# Mutating a minibinder against a Streptomyces sigma factor

The target was a sigma-70 family RNA polymerase sigma factor from Streptomyces.

Target sequence: MRRARISDIRIGFEAFCEANREPYVRYAEKWIDDLAEARRCVEAVFDALEPRWVSVLGTQSPAARVWKDLRAEAAHRTPDVGSPAGKFHAVLRDDQADIVLLHHDLRLPLERAARLMGLDRPIAQALLRGAERDLSERFEA

Starting binder sequence: MAISELTPEELREVLEEARRGGVSVRVIIKILAILAPEDGDLARLSPRRRAIYLAAKEIMREFKAGREEATAEEFLERVRRFRRQ

Here is the predicted structure of the unmutated complex.
């Protein structure tokens, strides 16, 4: 019984990593302009997550917690704030910048982008609309 | 496929969908101009991606010089022009 529960937790962790690896790498590439380094970034996030997986599962939104870690790791590996993704985060709040990158550049449906970020659909939609409004204003640039 | 990898026809569809959702062409051009690689790195891109970024940067410079709006047709024509180069 207890070994089966530990096995289920391990399987759950591995499934989470497999499901998110590809979109996480695509996102990290917007920061790191180097596929190999973007892959190492994502694997570093998963490596750090593994010992904390049970704790993270106990939070309200495990995906949101891991997304925050991914963003921080990608930014840390970026040479300067002048990178394309870094410039975008300089003009918008971080969650707004991320939803715009996922939806408008990477062309993910809003629902899928929301799931990656651990956001409810209405919250993701409000973030996106706010970012679009801010980008449309003349003095925002 | 990222927006910078789209054919002109696919890009038109994206621009039309954005307009129906209340997103102006100016917003899409700003997004592309912000994401554009540095000039030295543009040469490494496919002709399609390079053309999209160059068109966005050109129109963004016009916005900074005082132009207020652009049409989807203008943007797409600039993309085609850069694509032929």
């Amino acid at each position: 019984m207890r070994r089966a529960r530990i096995s289920d937790i391990r399987i759950g962790f591995e499934a989470f990593c497999e499901a998110n690896r590809e979109p996480y790498v695509r996102y990290a590439e917007k920061w790191i302009d180097d596929l190999a380094e973007a892959r190492r970034c994502v694997e570093a996030v998963f490596d750090a997550l593994e010992p904390r997986w049970v704790s993270v599962l106990g939070t309200q939104s495990p995906a949101a917690r891991v997304w925050k870690d991914l963003r921080a790791e990608a930014a840390h590996r970026t040479p300067d704030v002048g990178s394309p993704a870094g410039k975008f985060h300089a003009v918008l709040r971080d969650d707004q910048a991320d939803i715009v990158l996922l939806h408008h550049d990477l062309r993910l449906p809003l629902e899928r982008a929301a799931r990656l970020m651990g956001l409810d659909r209405p919250i993701a939609q409000a973030l996106l609309r706010g970012a679009e409004r801010d980008l449309s204003e003349r003095f925002e640039a | 496929m990222a927006i910078s990898e789209l054919t002109p026809e696919e890009l038109r569809e994206v621009l039309e969908e954005a307009r129906r959702g209340g997103v102006s062409v100016r917003v899409i051009i700003k997004i592309l101009a912000i994401l554009a690689p540095e000039d030295g790195d543009l040469a490494r891109l496919s002709p399609r991606r390079r053309a999209i970024y160059l068109a966005a940067k050109e129109i963004m410079r016009e916005f900074k010089a005082g132009r207020e709006e652009a049409t989807a047709e203008e943007f797409l024509e600039r993309v085609r022009r850069f694509r032929r180069q």

All structures and changes in binding described here were predicted by computer, and none was measured at the bench.

## Design 1

With alanine in place of Ile3 and tyrosine in place of Glu68, the binder was predicted to bind far worse than the starting sequence, which remained the template. Ile3, in the N-terminal loop, had shared a main-chain hydrogen bond with target Asp105 and rested against Asp105 and Arg107. Glu68, in another loop, had no regular partner. The mutant could not be placed reliably on the target. Losing the isoleucine's bulk was a plausible cause, though the two mutations were not separated.

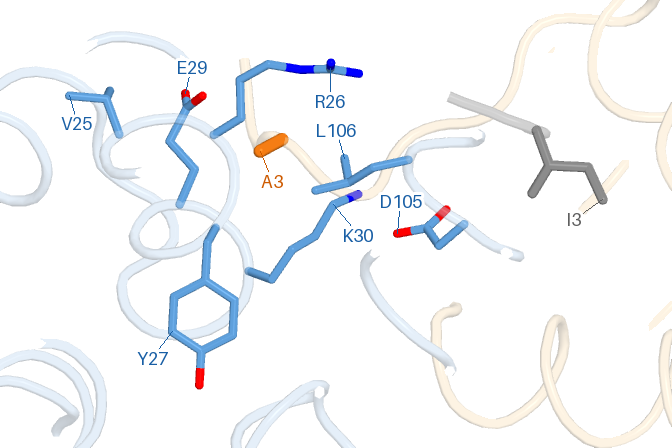
Alanine in place of Ile3 on the template's pose, with the old side chain gray, the new one orange, and target residues including Arg26 and Asp105 blue. Here and below, any dashes link polar atoms that lie close in one sampled model; the description keeps to bonds found in a majority of the models.

## Design 2

Serine in place of Ile28 sent computed binding sharply down. This helix 2 isoleucine had only grazed target His104, yet without it no convincing complex emerged. So light a contact hardly explained the loss; the isoleucine may have supported the binder's own fold in a way that a small polar residue could not.

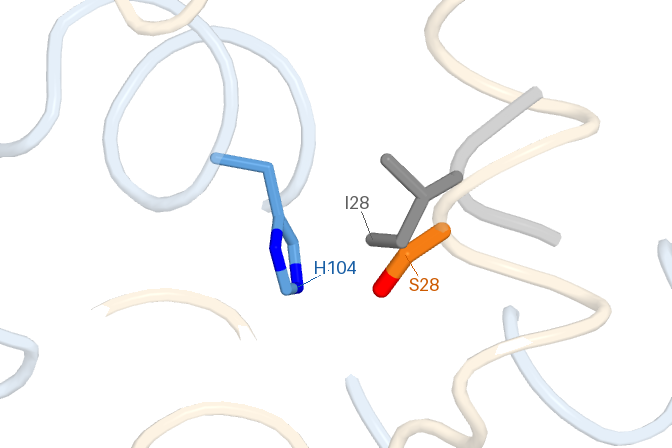
Serine in place of Ile28, beside target His104.

## Design 3

Histidine in place of Leu6 was predicted to be severely damaging. The leucine, in the N-terminal loop, had leaned on target Arg107, and the mutant had no well-defined binding mode. An arginine offers a stretch of aliphatic carbon, which probably suited leucine better than a polar imidazole ring.

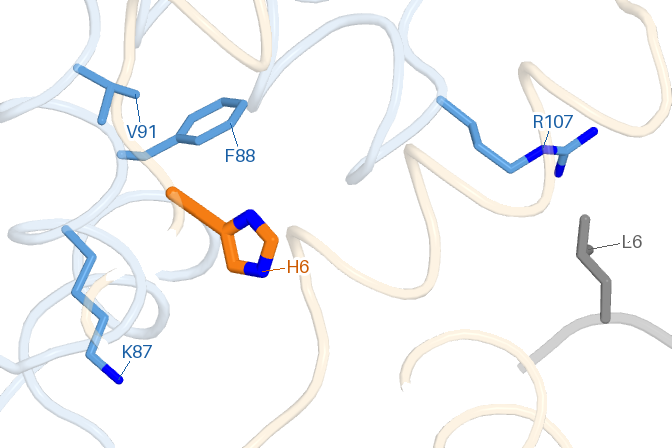
Histidine in place of Leu6 on the template's pose, near target Phe88, Val91 and Arg107.

## Design 4

With threonine in place of Ile3 and phenylalanine in place of Leu35, predicted affinity decreased steeply. Both original residues had pressed against target Asp105, and Leu35, on helix 2, also met target Pro84. The mutant's position was uncertain. Threonine offers less nonpolar surface than isoleucine and a phenyl ring needs more room than leucine, so either could have spoiled the fit.

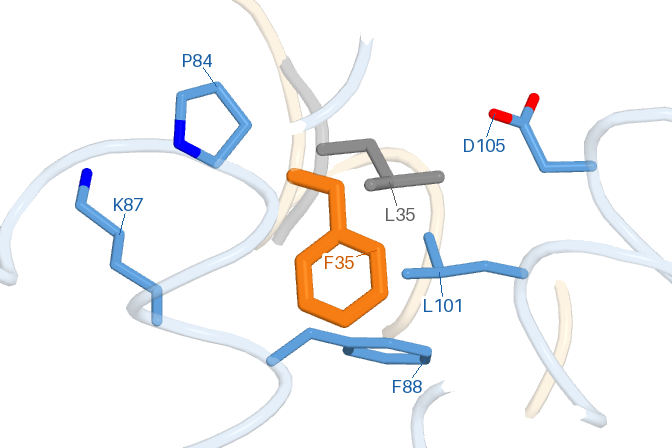
Phenylalanine in place of Leu35 on the template's pose, among target Pro84, Phe88 and Asp105.

## Design 5

Proline in place of Met1, together with glutamate in place of Arg83, was predicted to be advantageous. The methionine had brushed target Arg26, Asp105, Leu106 and Arg107, whereas the proline's backbone formed a hydrogen bond to Arg107. Binder position 83, in helix 5, had no lasting contact before or after, and Leu35 lost its contact with target Pro84. Proline may have steadied the terminus, although the charge reversal could also have contributed. Both mutations entered the template.

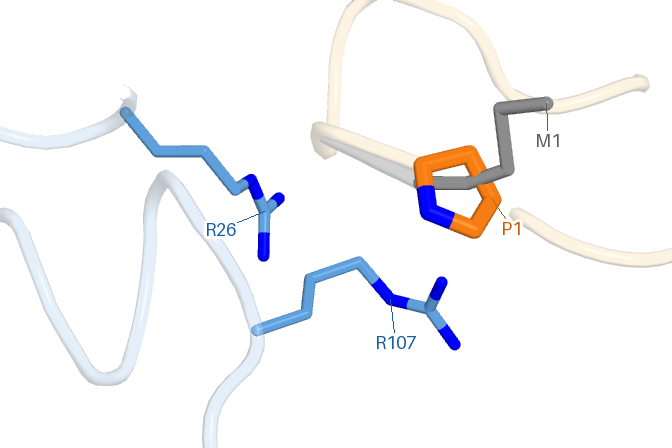
Proline in place of Met1, with target Arg26 and Arg107.

## Design 6

This design carried glycine in place of Ser4, serine in place of Gly21, proline in place of Ser24 and glutamine in place of Met60, and computed binding went up. Ser21, in helix 1, gained a hydrogen bond from its backbone to target Arg129. In helix 4, Met60 had lain against target Phe139, while the glutamine only skimmed Arg138 and Phe139. Binder loop positions 4 and 24 still had no consistent partners.

The new bond may have helped, as may a proline stiffening the approach to helix 2, but no mutation could be credited alone. All four were carried forward.

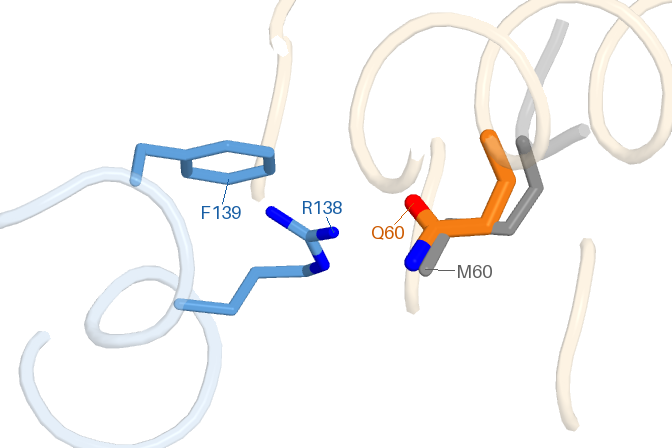
Glutamine in place of Met60, beside target Arg138 and Phe139.

## Design 7

Serine in place of Ile3 and leucine in place of Ile31 gave a design predicted to bind much worse than the template. Ile31 had sat at the heart of the interface, reaching from helix 2 to target Phe88, Val100, His104 and Leu135, while Ile3 held target Asp105. No dependable arrangement was found for the mutant. Leucine branches differently and may have fitted that largely hydrophobic pocket poorly, but the small serine was a suspect too.

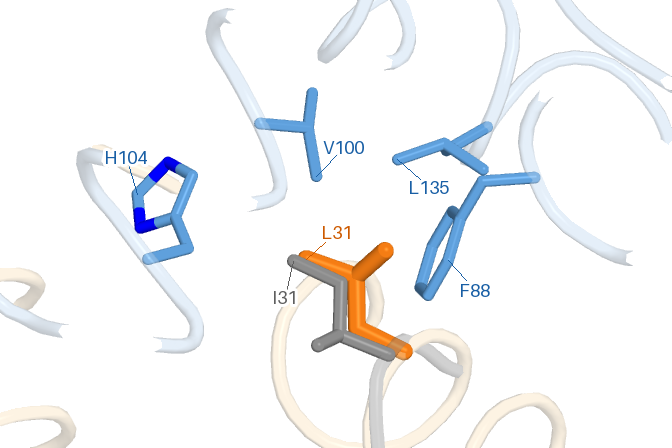
Leucine in place of Ile31 on the template's pose, among target Phe88, Val100, His104 and Leu135.

## Design 8

Lysine in place of Arg26 and valine in place of Ala36 greatly decreased predicted affinity. Binder Arg26, on helix 2, had rested on target Ser136 and Phe139, and Ala36, in the following loop, had just reached target Lys87. Neither replacement kept a stable contact, the binder shifted, and its Ile34 came away from Lys87. Lysine preserved the charge, so arginine's flat guanidinium group may have mattered, or valine may have strained the loop.

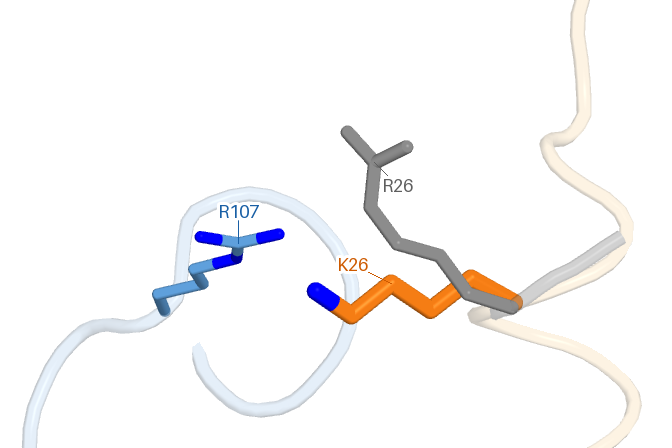
Lysine in place of binder Arg26, with the template laid onto this design's pose and target Arg107 drawn.

## Design 9

Serine in place of Ala2, aspartate in place of Leu35, leucine in place of Gln60 and alanine in place of Phe63 were together predicted to be very damaging. Leu35 had nestled against target Phe88 and Asp105, and the aspartate now put one negative charge near another at Asp105. Ala63, in helix 4, lacked the phenylalanine's contact with target Phe139, and the faint contacts at binder positions 2 and 60 disappeared. The binder moved, parting Ile31 from target Leu135. Repulsion and the missing ring were both likely contributors.

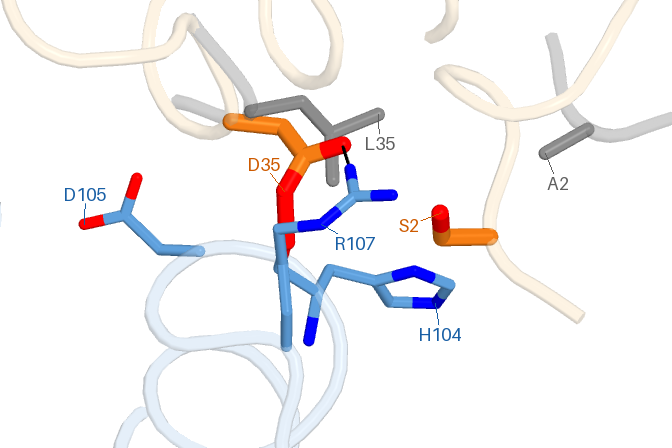
Aspartate in place of Leu35 and serine in place of Ala2, with the template laid onto this design's pose near target His104, Asp105 and Arg107.

## Design 10

With glycine in place of Ala36 and phenylalanine in place of Lys64, computed binding dropped a long way. Ala36 had made only glancing contact with target Lys87, and Lys64, in helix 4, had no fixed partner, so the contacts did not explain why the complex became ill defined. A looser loop or an exposed aromatic ring might have unsettled the binder.

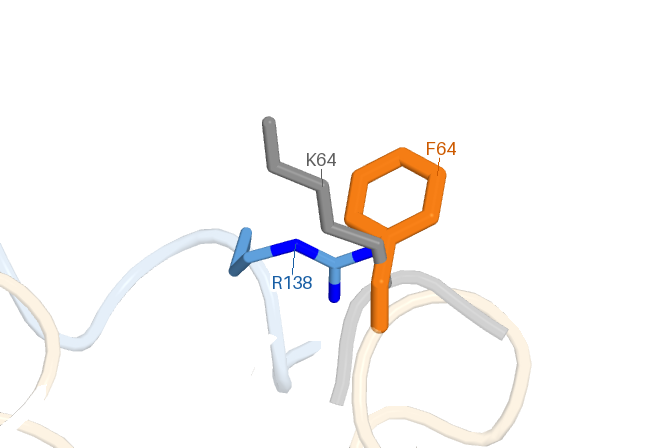
Phenylalanine in place of Lys64 on the template's pose, near target Arg138.

## Design 11

The binder received asparagine in place of Val27, aspartate in place of Lys30, threonine in place of Ile34 and valine in place of Ala65, and was predicted to bind far worse. The first three lined one face of helix 2. Val27 had met target Glu132 and Ser136, Lys30 had lain along target Leu135 and hydrogen-bonded to its backbone, and Ile34 had covered target Lys87 and Phe88. Ala65, in helix 4, had no persistent contact. The mutant found no reliable placement, probably because its binding face had lost so much nonpolar surface.

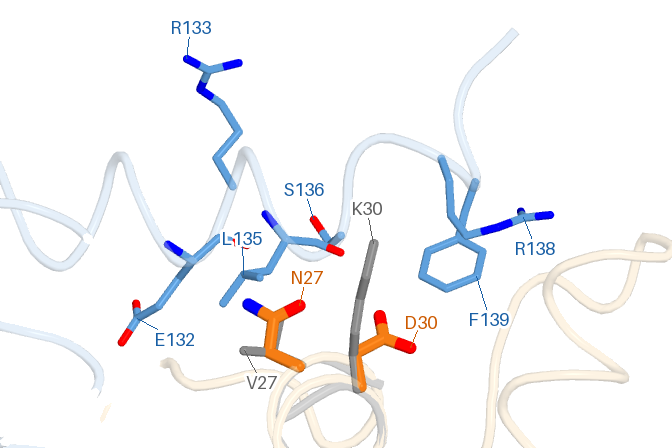
Asparagine in place of Val27 and aspartate in place of binder Lys30 on the template's pose, near target Glu132, Leu135 and Ser136.

## Design 12

Combining aspartate in place of Val23, methionine in place of Arg26, threonine in place of Ile28 and tyrosine in place of Ile34 caused a large decrease in predicted affinity. Val23, in the loop before helix 2, had touched target His104 and Glu132, where an aspartate risked repulsion. The other mutations altered helix 2 where it met target Ser136, Phe139, His104, Lys87 and Phe88. Without a trustworthy model of the complex, their effects could not be untangled.

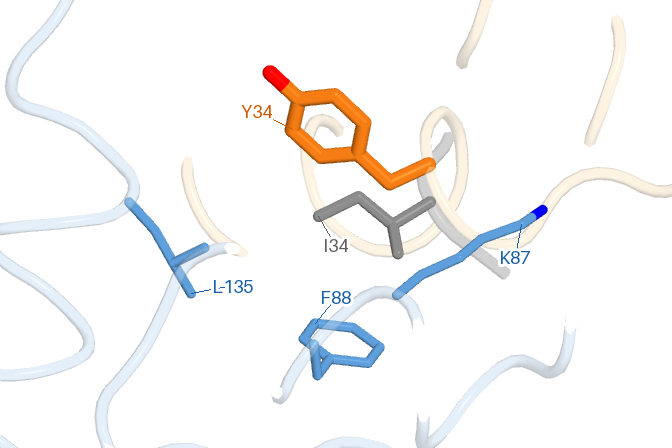
Tyrosine in place of Ile34 on the template's pose, with target Lys87, Phe88 and Leu135.

## Design 13

Methionine in place of Phe63 and glutamine in place of Lys64 were predicted to be highly damaging. Of these helix 4 neighbours, only Phe63 had engaged the target, at Phe139, and the mutant's orientation was unresolved. A flexible methionine may have been a poor substitute for the ring, although Lys64 had also been replaced in design 10 and could have mattered indirectly.

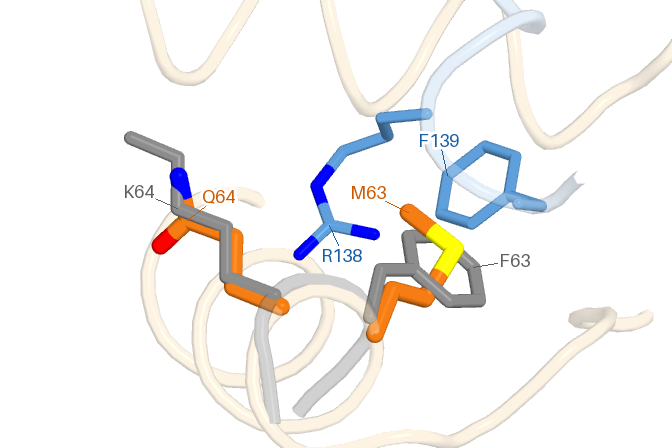
Methionine in place of Phe63 and glutamine in place of Lys64 on the template's pose, beside target Arg138 and Phe139.

## Design 14

Proline in place of Glu68 increased predicted affinity. Neither residue held on to the target, but nearby Phe63 now settled against target Arg138, and the backbone of binder Arg67 gained a hydrogen bond to the same arginine. Proline restricts the main chain, so it probably shaped this loop in a way that presented its neighbours better. The mutation joined the template.

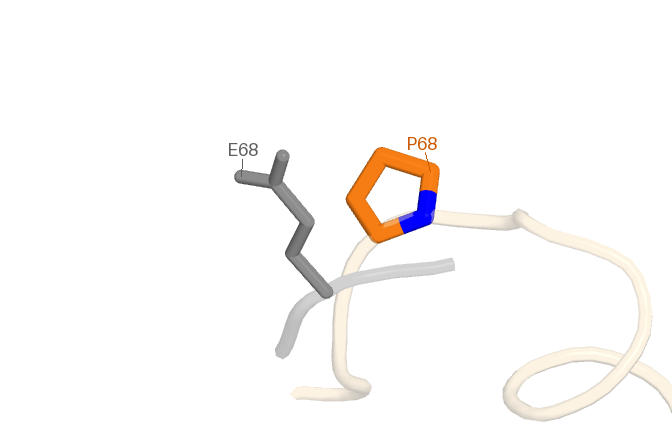
Proline in place of Glu68, with no target residue close enough to draw.

## Design 15

Alanine in place of Val14 brought computed binding down. Both side chains, in helix 1, made only marginal contact with target Arg107, and the differences lay elsewhere. Pro1 and Phe63 lost their backbone hydrogen bonds to target Arg107 and Arg138, respectively, and Val23 left target Glu132, although Leu35 regained target Pro84. The valine may have braced the fold that aligned these scattered contacts.

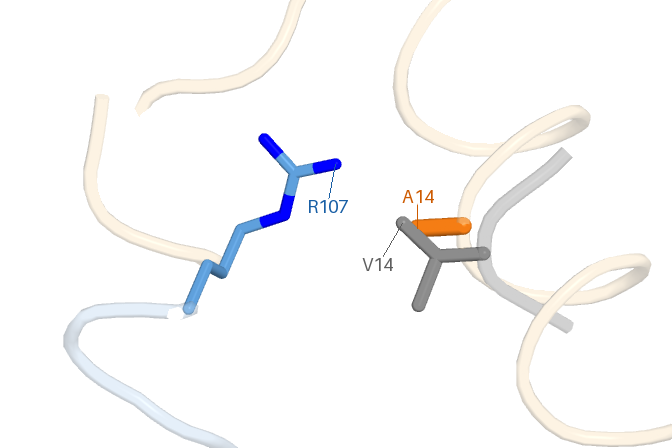
Alanine in place of Val14, near target Arg107.

## Design 16

With methionine in place of Pro1 and leucine in place of Ile31, the design was predicted to bind much worse. Pro1 had bonded to target Arg107, and Ile31 had filled the pocket around target Phe88 and Leu135; the mutant could not be positioned with any certainty. Methionine had allowed a defined complex at the start, and this leucine also featured in design 7, so suspicion fell on the leucine, though it was never tested alone.

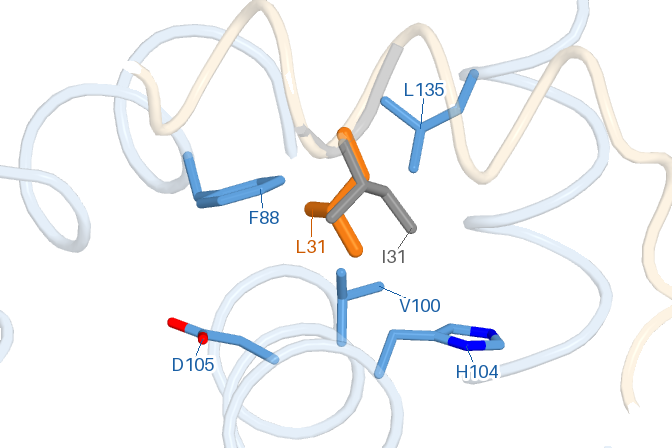
Leucine in place of Ile31 on the template's pose, with target Phe88, Val100, His104, Asp105 and Leu135.

## Design 17

Isoleucine in place of Pro8 and isoleucine in place of Leu35 drove computed binding far down. Pro8, in helix 1, had no regular contact, whereas Leu35 had sat against target Phe88 and Asp105. No clear binding mode remained. Beta branching may have fitted poorly at position 35, or helix 1 may have depended on its proline to start cleanly.

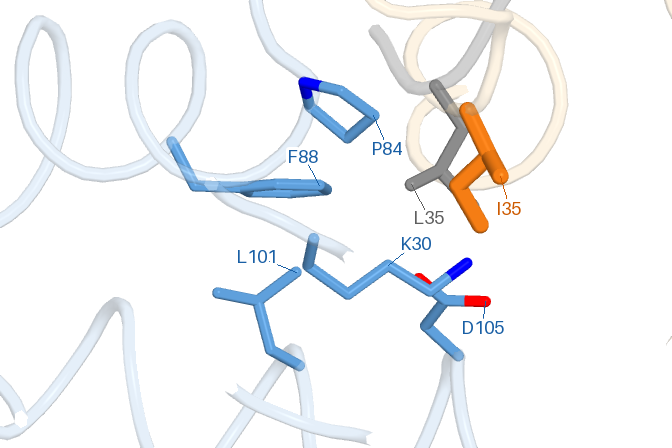
Isoleucine in place of Leu35 on the template's pose, among target Pro84, Phe88 and Asp105.

## What the target wanted from a binder

Design 14 was the best overall, with a confidently modelled interface and far better predicted binding than the start. It retained Pro1, Gly4, Ser21, Pro24, Gln60, Pro68 and Glu83.

Final binder sequence: PAIGELTPEELREVLEEARRSGVPVRVIIKILAILAPEDGDLARLSPRRRAIYLAAKEIQREFKAGRPEATAEEFLERVRRFERQ

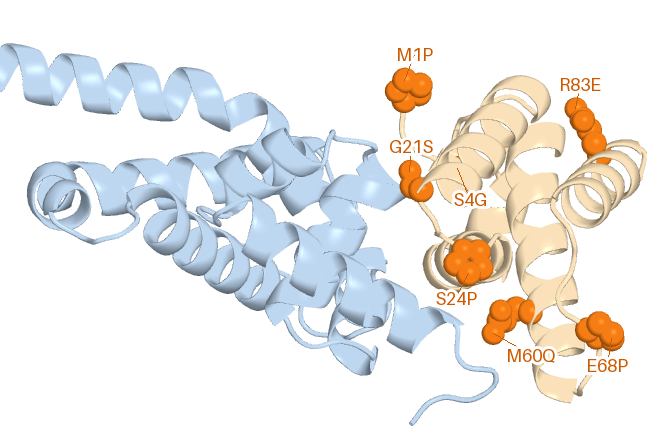
The final complex, with the target pale blue, the binder pale orange and side chains that differ from the start as orange spheres.

The predictions favored an aliphatic face on helix 2, with Ile31 among target Phe88, Val100, His104 and Leu135, flanked by Val27, Ile34 and Leu35. Beside it, the binder's long basic Arg26 and Lys30 met target Ser136 and Leu135, and Val23 met target Glu132. At the N terminus, they favored nonpolar Ile3 and Leu6 against target Asp105 and Arg107, and on helix 4 an aromatic Phe63 against target Arg138.

Each predicted gain left helix 2 unchanged, included a new loop proline, and added a hydrogen bond from the binder's backbone to a target arginine: Arg107, Arg129 or Arg138. The predictions disfavored designs with polar replacements on the hydrophobic face, acidic residues near target Asp105 or Glu132, or smaller side chains at binder Val14 and Ile28. Even exchanges of leucine and isoleucine at positions 31 and 35 looked risky, although these, like most of the mutations, were only seen in combination.